Client: A leucine on a beta strand sits amid this site on the fungal general transcription and DNA repair factor IIH subunit TFB5.

The target sequence is: MPKAQKGALLQCDPPQMAMVRKIDRESGHAYILEEIDDRTCLVKENKVEEIKAKVKELMDAAMGMDEDDNDDKDSDLD

The starting nanobody, numbered sequentially, is: QVQLVESGGGLVQPGGSLRLSCAASGSIFSGDVRGWYRQAPGKQRELVAHILSDTDAKYADSVKGRFTISRDNAKNTVYLQMNSLKPEDTAVYYCNEFLREGPDSDGLRIYRAASWGQGTQVTVSS

The predicted pose of the binder on its target:
Amino acid sequence: MPKAQKGALLQCDPPQMAMVRKIDRESGHAYILEEIDDRTCLVKENKVEEIKAKVKELMDAAMGMDEDDNDDKDSDLD
Amino acid sequence: QVQLVESGGGLVQPGGSLRLSCAASGSIFSGDVRGWYRQAPGKQRELVAHILSDTDAKYADSVKGRFTISRDNAKNTVYLQMNSLKPEDTAVYYCNEFLREGPDSDGLRIYRAASWGQGTQVTVSS
């Protein structure tokens, strides 16, 4: 019996898939077991929650950049 | 306790046809992704077909036009109709299923593997 892969199937739109692929590349391929198409991949079952957290972090960063000046280094209006 | 049982494999001549069946026992499937994978000696496991819904099936390029995945909800069974078989289709064919896990998270839809079958051998002899 060949070595069966244990994994979770992740389906999303291409923008989120690009984030998942980026996370995987930067980790040294720690997350993705198989890329199926531009909306579907198989990921390590025990990494699902980590992938969710990292995608949320990337989405929050992308959405928050326009409105978040808290970390500022120059924009002090007072 | 979900158990998947593949059947329908065997020896067939090039150009022949086989229909593989994957019967599931135990829990009722809802929203499931079901699929067929295969592994030939000395090769990596590869996707053959998925059926994501009654209207959404995906196939590997090497089998498009020759293989058809379908499901029979009354029998809780998924089929792979294989026509125009070639020697390169020789492999152990595995079925699996993935169950949807909770609501989407940041646009990510997660399905977890519930089961894999033991596999059925298909040999296309020349």
């Amino acid at each position: 019996m060949p070595k069966a892969q244990k994994g979770a199937l992740l389906q999303c739109d291409p923008p989120q898939m690009a984030m998942v692929r980026k996370i995987d590349r930067e980790s040294g391929h720690a997350y993705i077991l198989e890329e199926i198409d531009d909306r579907t991949c198989l990921v390590k079952e025990n990494k699902v929650e980590e992938i969710k957290a990292k995608v949320k972090e990337l989405m929050d960063a992308a959405m928050g950049m326009d409105e978040d000046d808290n970390d500022d280094k120059d924009s002090d209006l007072d | 306790q979900v158990q998947l049982v593949e059947s329908g494999g065997g020896l067939v001549q090039p150009g022949g046809s086989l229909r593989l069946s994957c019967a599931a026992s135990g829990s009722i499937f809802s929203g499931d992704v079901r699929g067929w994978y295969r592994q030939a000696p000395g090769k990596q496991r590869e996707l053959v077909a998925h059926i994501l819904s009654d209207t959404d099936a995906k196939y590997a390029d090497s089998v498009k036009g020759r293989f058809t995945i379908s499901r029979d909800n009354a029998k809780n069974t998924v089929y792979l109709q294989m026509n125009s078989l070639k020697p390169e289709d020789t492999a152990v064919y595995y079925c699996n299923e993935f169950l949807r896990e909770g609501p989407d998270s940041d646009g990510l839809r997660i399905y977890r593997a519930a089961s894999w079958g033991q596999g059925t051998q298909v040999t296309v002899s020349s």

Consultant: That is target Leu9, whose strand pairs with the nanobody's CDR3 through backbone hydrogen bonds. Every structure and binding effect here is a computational judgment of a modelled interface, not a measurement.

Client: Step one changes the binder by Leu52Phe + Lys58Asn + Ile110Val. The old residues respectively graze target Gln11, form a salt bridge with Asp37, and contact Leu10 and Val48.

Consultant: Predicted binding is stronger, so this becomes the parent sequence. Binder Phe52 rests against target Gln11, Asn58 meets Ile36, and Val110 keeps both hydrophobic partners. Better packing may outweigh the lost salt bridge.

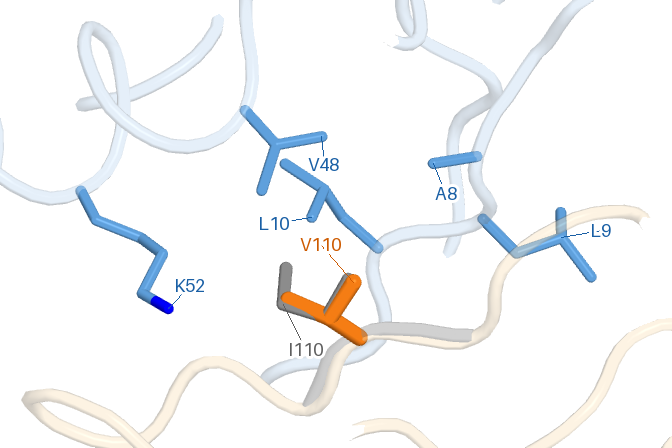
Ile110Val near target Leu10 and Val48, with the old side chain gray, the new orange and the target blue. Only one of the repeated predictions is pictured each time, with dashes for its possible hydrogen bonds; a bond that most other predictions lack is treated as absent in the text.

Client: What about Ser105Lys + Leu108Val + Val110Thr + Tyr111Asp? These positions touch target Lys52, the Cys12/Lys52/Val55 patch, Leu10/Val48 and Leu9, respectively.

Consultant: Predicted affinity is far lower, and no reliable complex emerges. Shrinking hydrophobic contacts or making them polar probably undermines CDR3.

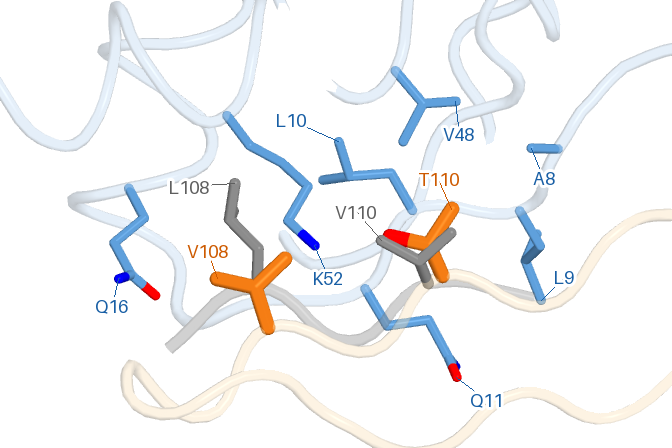
Leu108Val and Val110Thr near target Leu10, Val48 and Lys52.

Client: And Phe98His + Gly107Phe + Val110Phe + Arg112Ser? Phe98 covers target Leu9 and Leu42, Gly107 skims Gln11 and Cys12, Val110 meets Leu10 and Val48, and Arg112 hydrogen-bonds to Glu45's backbone.

Consultant: This underperforms in silico. Both new phenylalanines find extra contacts, but His98 loses target Leu42 and Ser112 loses the hydrogen bond. Those losses may outweigh the added packing.

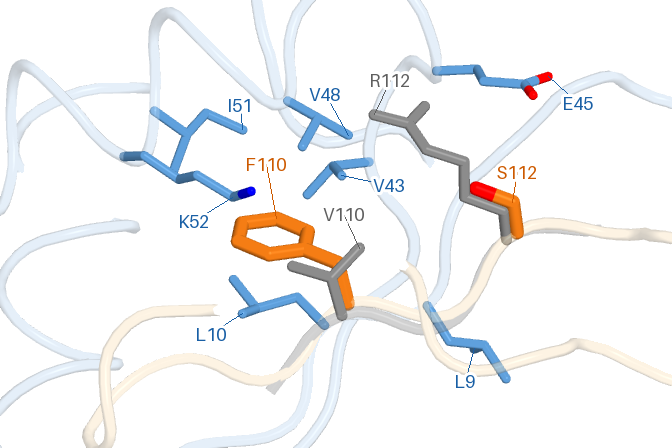
Val110Phe and Arg112Ser near target Leu10, Glu45 and Val48.

Client: Next is Ile28Thr + Phe98Trp. Ile28 has no steady partner, while Phe98 lies on target Leu9 and Leu42.

Consultant: The pair is predicted to improve binding and carries forward. Trp98 adds target Ala8 to those leucines, while Thr28 stays clear of the interface. The larger ring plausibly covers this hydrophobic patch better.

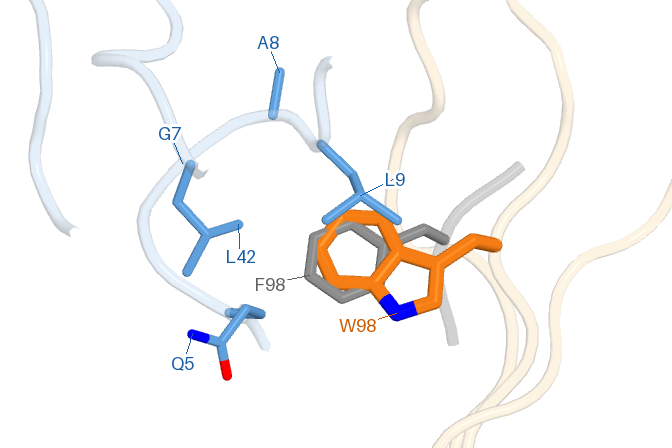
Phe98Trp beside target Ala8, Leu9 and Leu42.

Client: How about Asn58Phe + Ser105Lys + Gly107Arg + Arg112Ser? Asn58 touches target Ile36 and hydrogen-bonds to Thr40, Ser105 meets Lys52, and the others make only glancing contacts.

Consultant: Predicted binding is much weaker. Phe58 trades its partners for target Asp37, and Lys105 disengages, perhaps repelled by the helix's lysines.

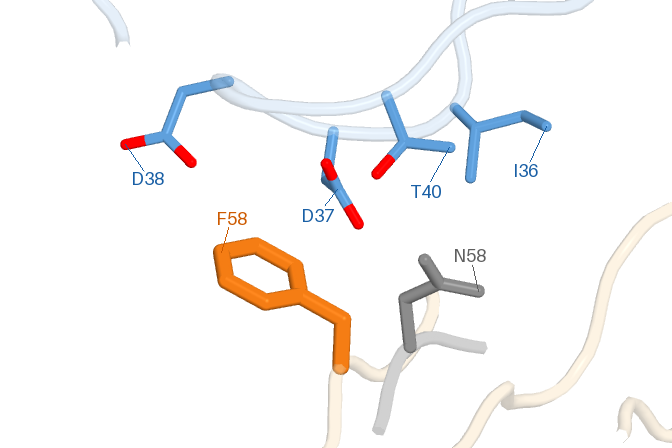
Asn58Phe near target Ile36, Asp37 and Thr40.

Client: Then Glu101Asp + Gly102Pro + Ser105Val + Ala113Ile? Only Ser105 has a firm contact, with target Lys52; Ala113 brushes Gln5.

Consultant: Predicted affinity is higher, giving a new parent sequence. Val105 reaches target Met59 as well as Lys52, and the unchanged binder Asp104 gains a salt bridge to that lysine. The other replacements make no steady contact, though proline may stiffen the loop.

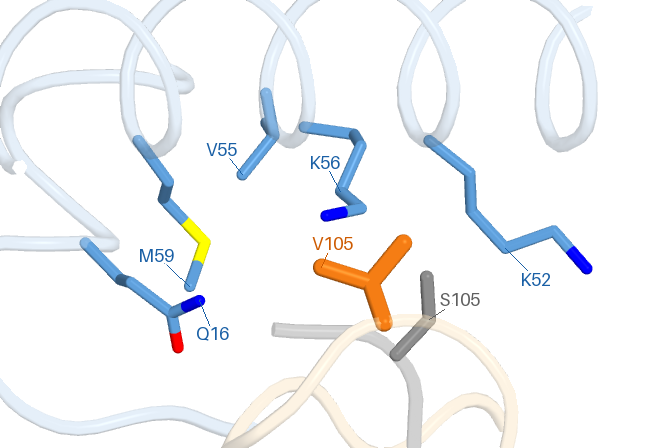
Ser105Val beside target Lys52 and Met59.

Client: What follows from Phe52Ile + Asn58Tyr? Phe52 leans on target Gln11, and Asn58 on Ile36 and Thr40.

Consultant: They are predicted to weaken binding sharply. Ile52 touches target Leu9 and Gln11, and Tyr58 hydrogen-bonds to Glu34, but binder Leu47 and His50 lose their contacts. The new shapes may disturb their neighbours' fit.

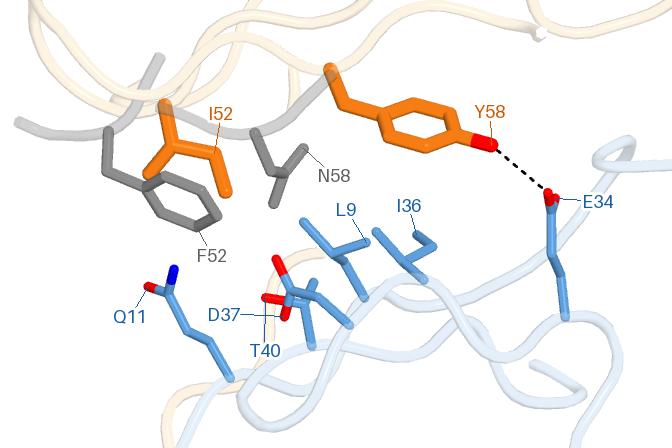
Asn58Tyr and Phe52Ile near target Gln11, Glu34 and Ile36.

Client: Consider Val33Tyr + Val105Thr + Asp106Gly. Val33 grazes target Leu9, Val105 contacts Lys52 and Met59, and Asp106's backbone bonds to Gln16.

Consultant: The design badly underperforms in silico. Tyr33 reaches target Leu9, but the nanobody shifts and positions 105 and 106 let go. A more polar, flexible loop tip may hold the helices poorly.

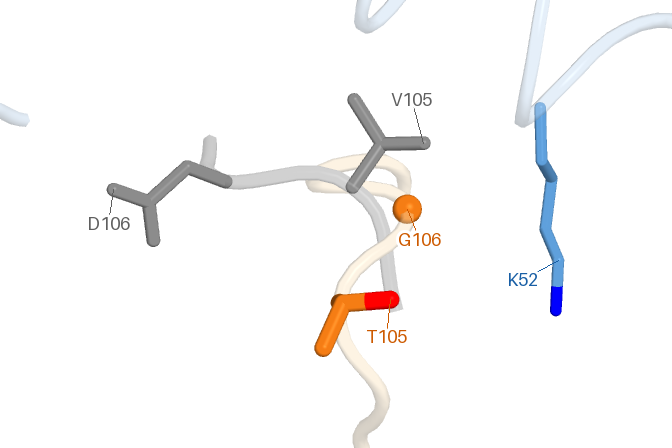
Val105Thr and Asp106Gly near target Lys52, with the old binder overlaid on the new pose.

Client: And Asp106Lys + Arg109Lys + Tyr111Gly + Arg112Tyr? The first three use their backbones to bond with target Gln16, Gln11 and Leu9; Arg112 pairs with Glu45.

Consultant: Predicted affinity is much lower. The backbone bonds survive, but the tyrosine's packing on target Leu9 and the salt bridge disappear. Strand pairing alone seems insufficient.

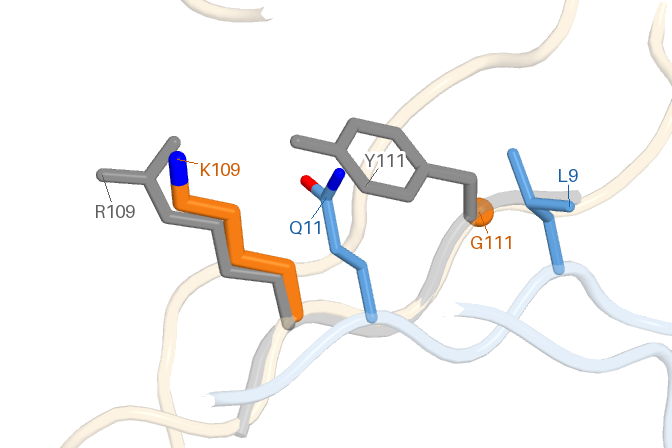
Arg109Lys and Tyr111Gly beside target Leu9 and Gln11.

Client: What of Asn58Thr + Asp104Pro? Asn58 engages target Ile36 and Thr40, while Asp104 pairs with Lys52 near the like-charged Glu49.

Consultant: These are predicted to impair binding severely. Thr58 only skims target Ile36 and Asp37. Pro104 still touches Lys52, and binder Asp101 takes over the salt bridge, which makes position 58 the likelier cause.

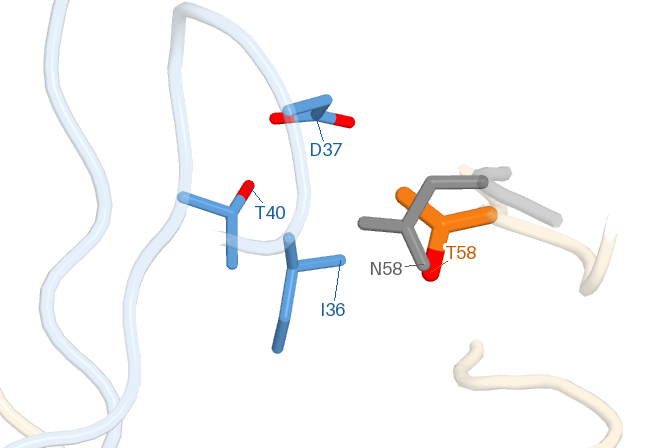
Asn58Thr near target Ile36, Asp37 and Thr40.

Client: Now Phe52Gln + Arg109Ser + Arg112Lys. Phe52 and Arg109 both lie against target Gln11, and Arg112 pairs with Glu45.

Consultant: Predicted binding is far weaker, and the nanobody repositions. Gln52 hydrogen-bonds to target Gln11, Ser109 keeps only its backbone bond, and Lys112 forms no salt bridge. A polar bond apparently cannot make up for these losses.

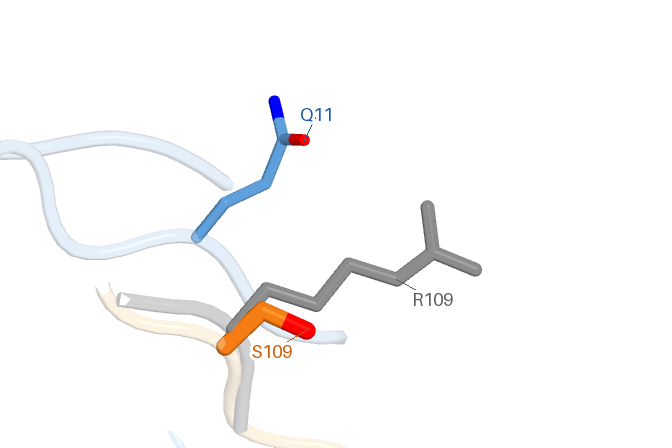
Arg109Ser beside target Gln11.

Client: How does Leu108Lys + Val110Ile + Tyr111Phe + Ile113Val fare? Leu108 touches target Leu10 and Cys12, Val110 Leu10 and Val48, and Tyr111 Leu9; Ile113 has no steady partner.

Consultant: It underperforms heavily in silico. Lys108 disengages and CDR3 slips, moving Phe111 off target Leu9 onto Leu10, Cys12, Lys52 and Val55. The ring may be filling a hydrophobic site that lysine cannot occupy comfortably.

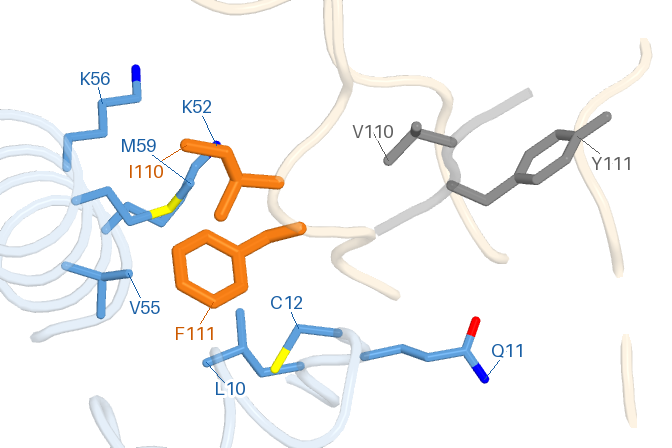
Val110Ile and Tyr111Phe near target Leu10, Cys12 and Val55, with the old binder overlaid on the new pose.

Client: And His50Phe + Trp98Ile + Arg112Lys? His50 touches target Leu9, Trp98 spans Ala8, Leu9 and Leu42, and Arg112 pairs with Glu45.

Consultant: Predicted affinity drops steeply, with an altered pose. Phe50 adds target Thr40, but Ile98 retains only Leu9, and Lys112 again makes no salt bridge. Isoleucine is probably too small to span the patch.

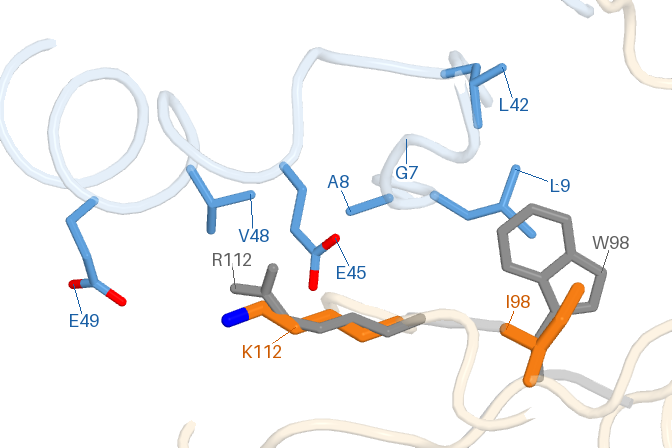
Trp98Ile and Arg112Lys near target Leu9, Leu42 and Glu45.

Client: What about Trp98Tyr + Asp104Pro + Arg109Tyr? The old residues meet the target's Ala8/Leu9/Leu42 patch, Lys52 and Gln11, respectively.

Consultant: The set is predicted to weaken binding greatly. Tyr98 keeps only target Leu9, Pro104 disengages, and Tyr109 holds just the backbone bond. Reduced hydrophobic coverage is a plausible cause.

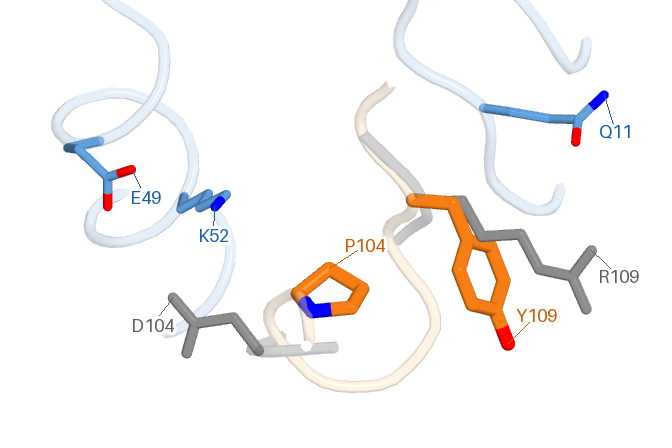
Arg109Tyr and Asp104Pro near target Gln11, Glu49 and Lys52.

Client: Then Phe52Asp + Ile113Val? Phe52 rests on target Gln11; Ile113 has no lasting contact.

Consultant: Predicted binding is much weaker. Asp52 scarcely reaches target Gln11, and Val113 remains unengaged. Exchanging a broad ring for a short, charged side chain probably costs most.

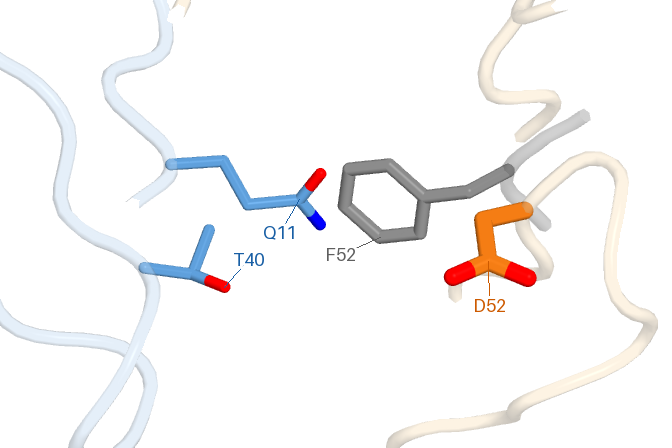
Phe52Asp near target Gln11 and Thr40.

Client: And Phe52Gly + Val110His + Ile113Leu? Phe52 covers target Gln11, Val110 contacts Leu10 and Val48, and Ile113 stands free.

Consultant: Predicted affinity is far lower. Gly52 loses contact, His110 keeps only target Val48, and Leu113 brushes Gln5 and Lys6. Thinner packing at two separate spots could explain it.

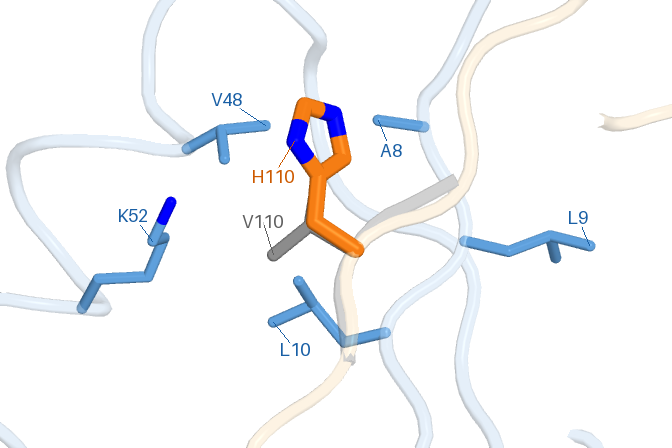
Val110His near target Leu10 and Val48.

Client: Consider Asp104Pro + Leu108Ile + Arg109Tyr + Ile113Leu. The first three positions touch target Lys52, Leu10/Cys12 and Gln11; Ile113 has no steady partner.

Consultant: Predicted binding is about unchanged, and the parent sequence stays. Ile108 contacts target Leu10, Lys52 and Val55, while Tyr109 preserves the backbone bond. Asp104Pro and Arg109Tyr are tolerated here, which points to Trp98Tyr in their earlier combination. Binder Asn58 also loses its bond to target Thr40, so that bond alone seems dispensable.

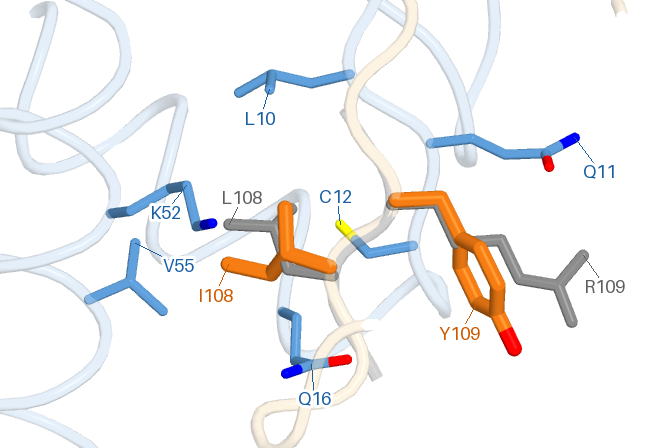
Leu108Ile and Arg109Tyr near target Leu10, Gln11 and Val55.

Client: What does Phe52Asn + Leu108Arg + Val110Leu do? These positions meet target Gln11, Leu10/Cys12 and Leu10/Val48.

Consultant: It is predicted to impair binding drastically, leaving no trustworthy pose. Contacts therefore cannot explain it, but losing the ring and placing a charge beside target Leu10 are both suspects.

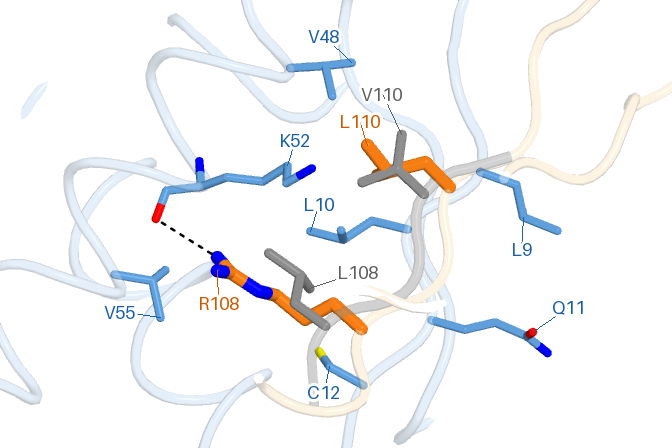
Val110Leu and Leu108Arg near target Leu10, Cys12 and Val48.

Client: And Val110Ala + Tyr111Pro + Arg112Tyr + Ile113Pro? The first three engage target Leu10/Val48, Leu9 and Glu45; Ile113 is unengaged.

Consultant: This greatly underperforms in silico, again without a dependable complex. Proline lacks a backbone amide hydrogen, so at position 111 it probably disrupts pairing with target Leu9.

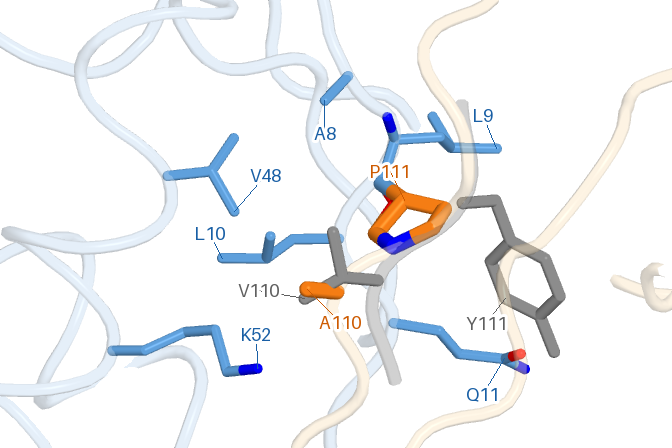
Val110Ala and Tyr111Pro near target Leu9, Leu10 and Val48.

Client: Which design comes out best?

Consultant: The parent sequence from step six, carrying Ile28Thr + Leu52Phe + Lys58Asn + Phe98Trp + Glu101Asp + Gly102Pro + Ser105Val + Ile110Val + Ala113Ile. Its interface is confidently modelled, and predicted binding is far stronger than at the start.

Its sequence is: QVQLVESGGGLVQPGGSLRLSCAASGSTFSGDVRGWYRQAPGKQRELVAHIFSDTDANYADSVKGRFTISRDNAKNTVYLQMNSLKPEDTAVYYCNEWLRDPPDVDGLRVYRIASWGQGTQVTVSS

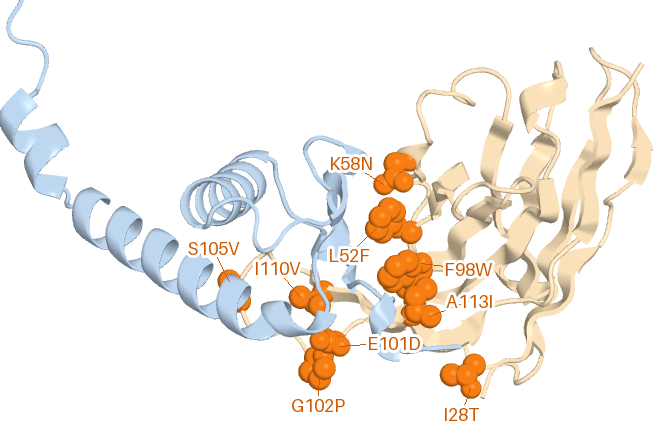
The whole final complex, with the target pale blue, the binder pale orange and side chains differing from the start as orange spheres.

Client: So what does this target want?

Consultant: The predictions favor a CDR3 strand whose positions 109 and 111 bond to the backbone of target Gln11 and Leu9, with hydrophobic packing on both faces. On one face, binder Trp98 covers target Ala8, Leu9 and Leu42, helped by Tyr111 and His50 on Leu9. On the other, leucine or isoleucine at 108 and a compact valine at 110 meet target Leu10 and the adjacent helix.

Around that core, they favor binder Phe52 against target Gln11, Asn58 by Ile36, Val105 against Lys52 and Met59, and Arg112 near Glu45 or Glu49. The side chains at 104 and 109 look more negotiable.

Because replacements came in groups, individual preferences remain inferences. Still, the predictions argue against shrinking Trp98, removing the ring at 52, putting positive charge at 105 or 108, making 110 polar, or placing glycine, aspartate or proline at 111.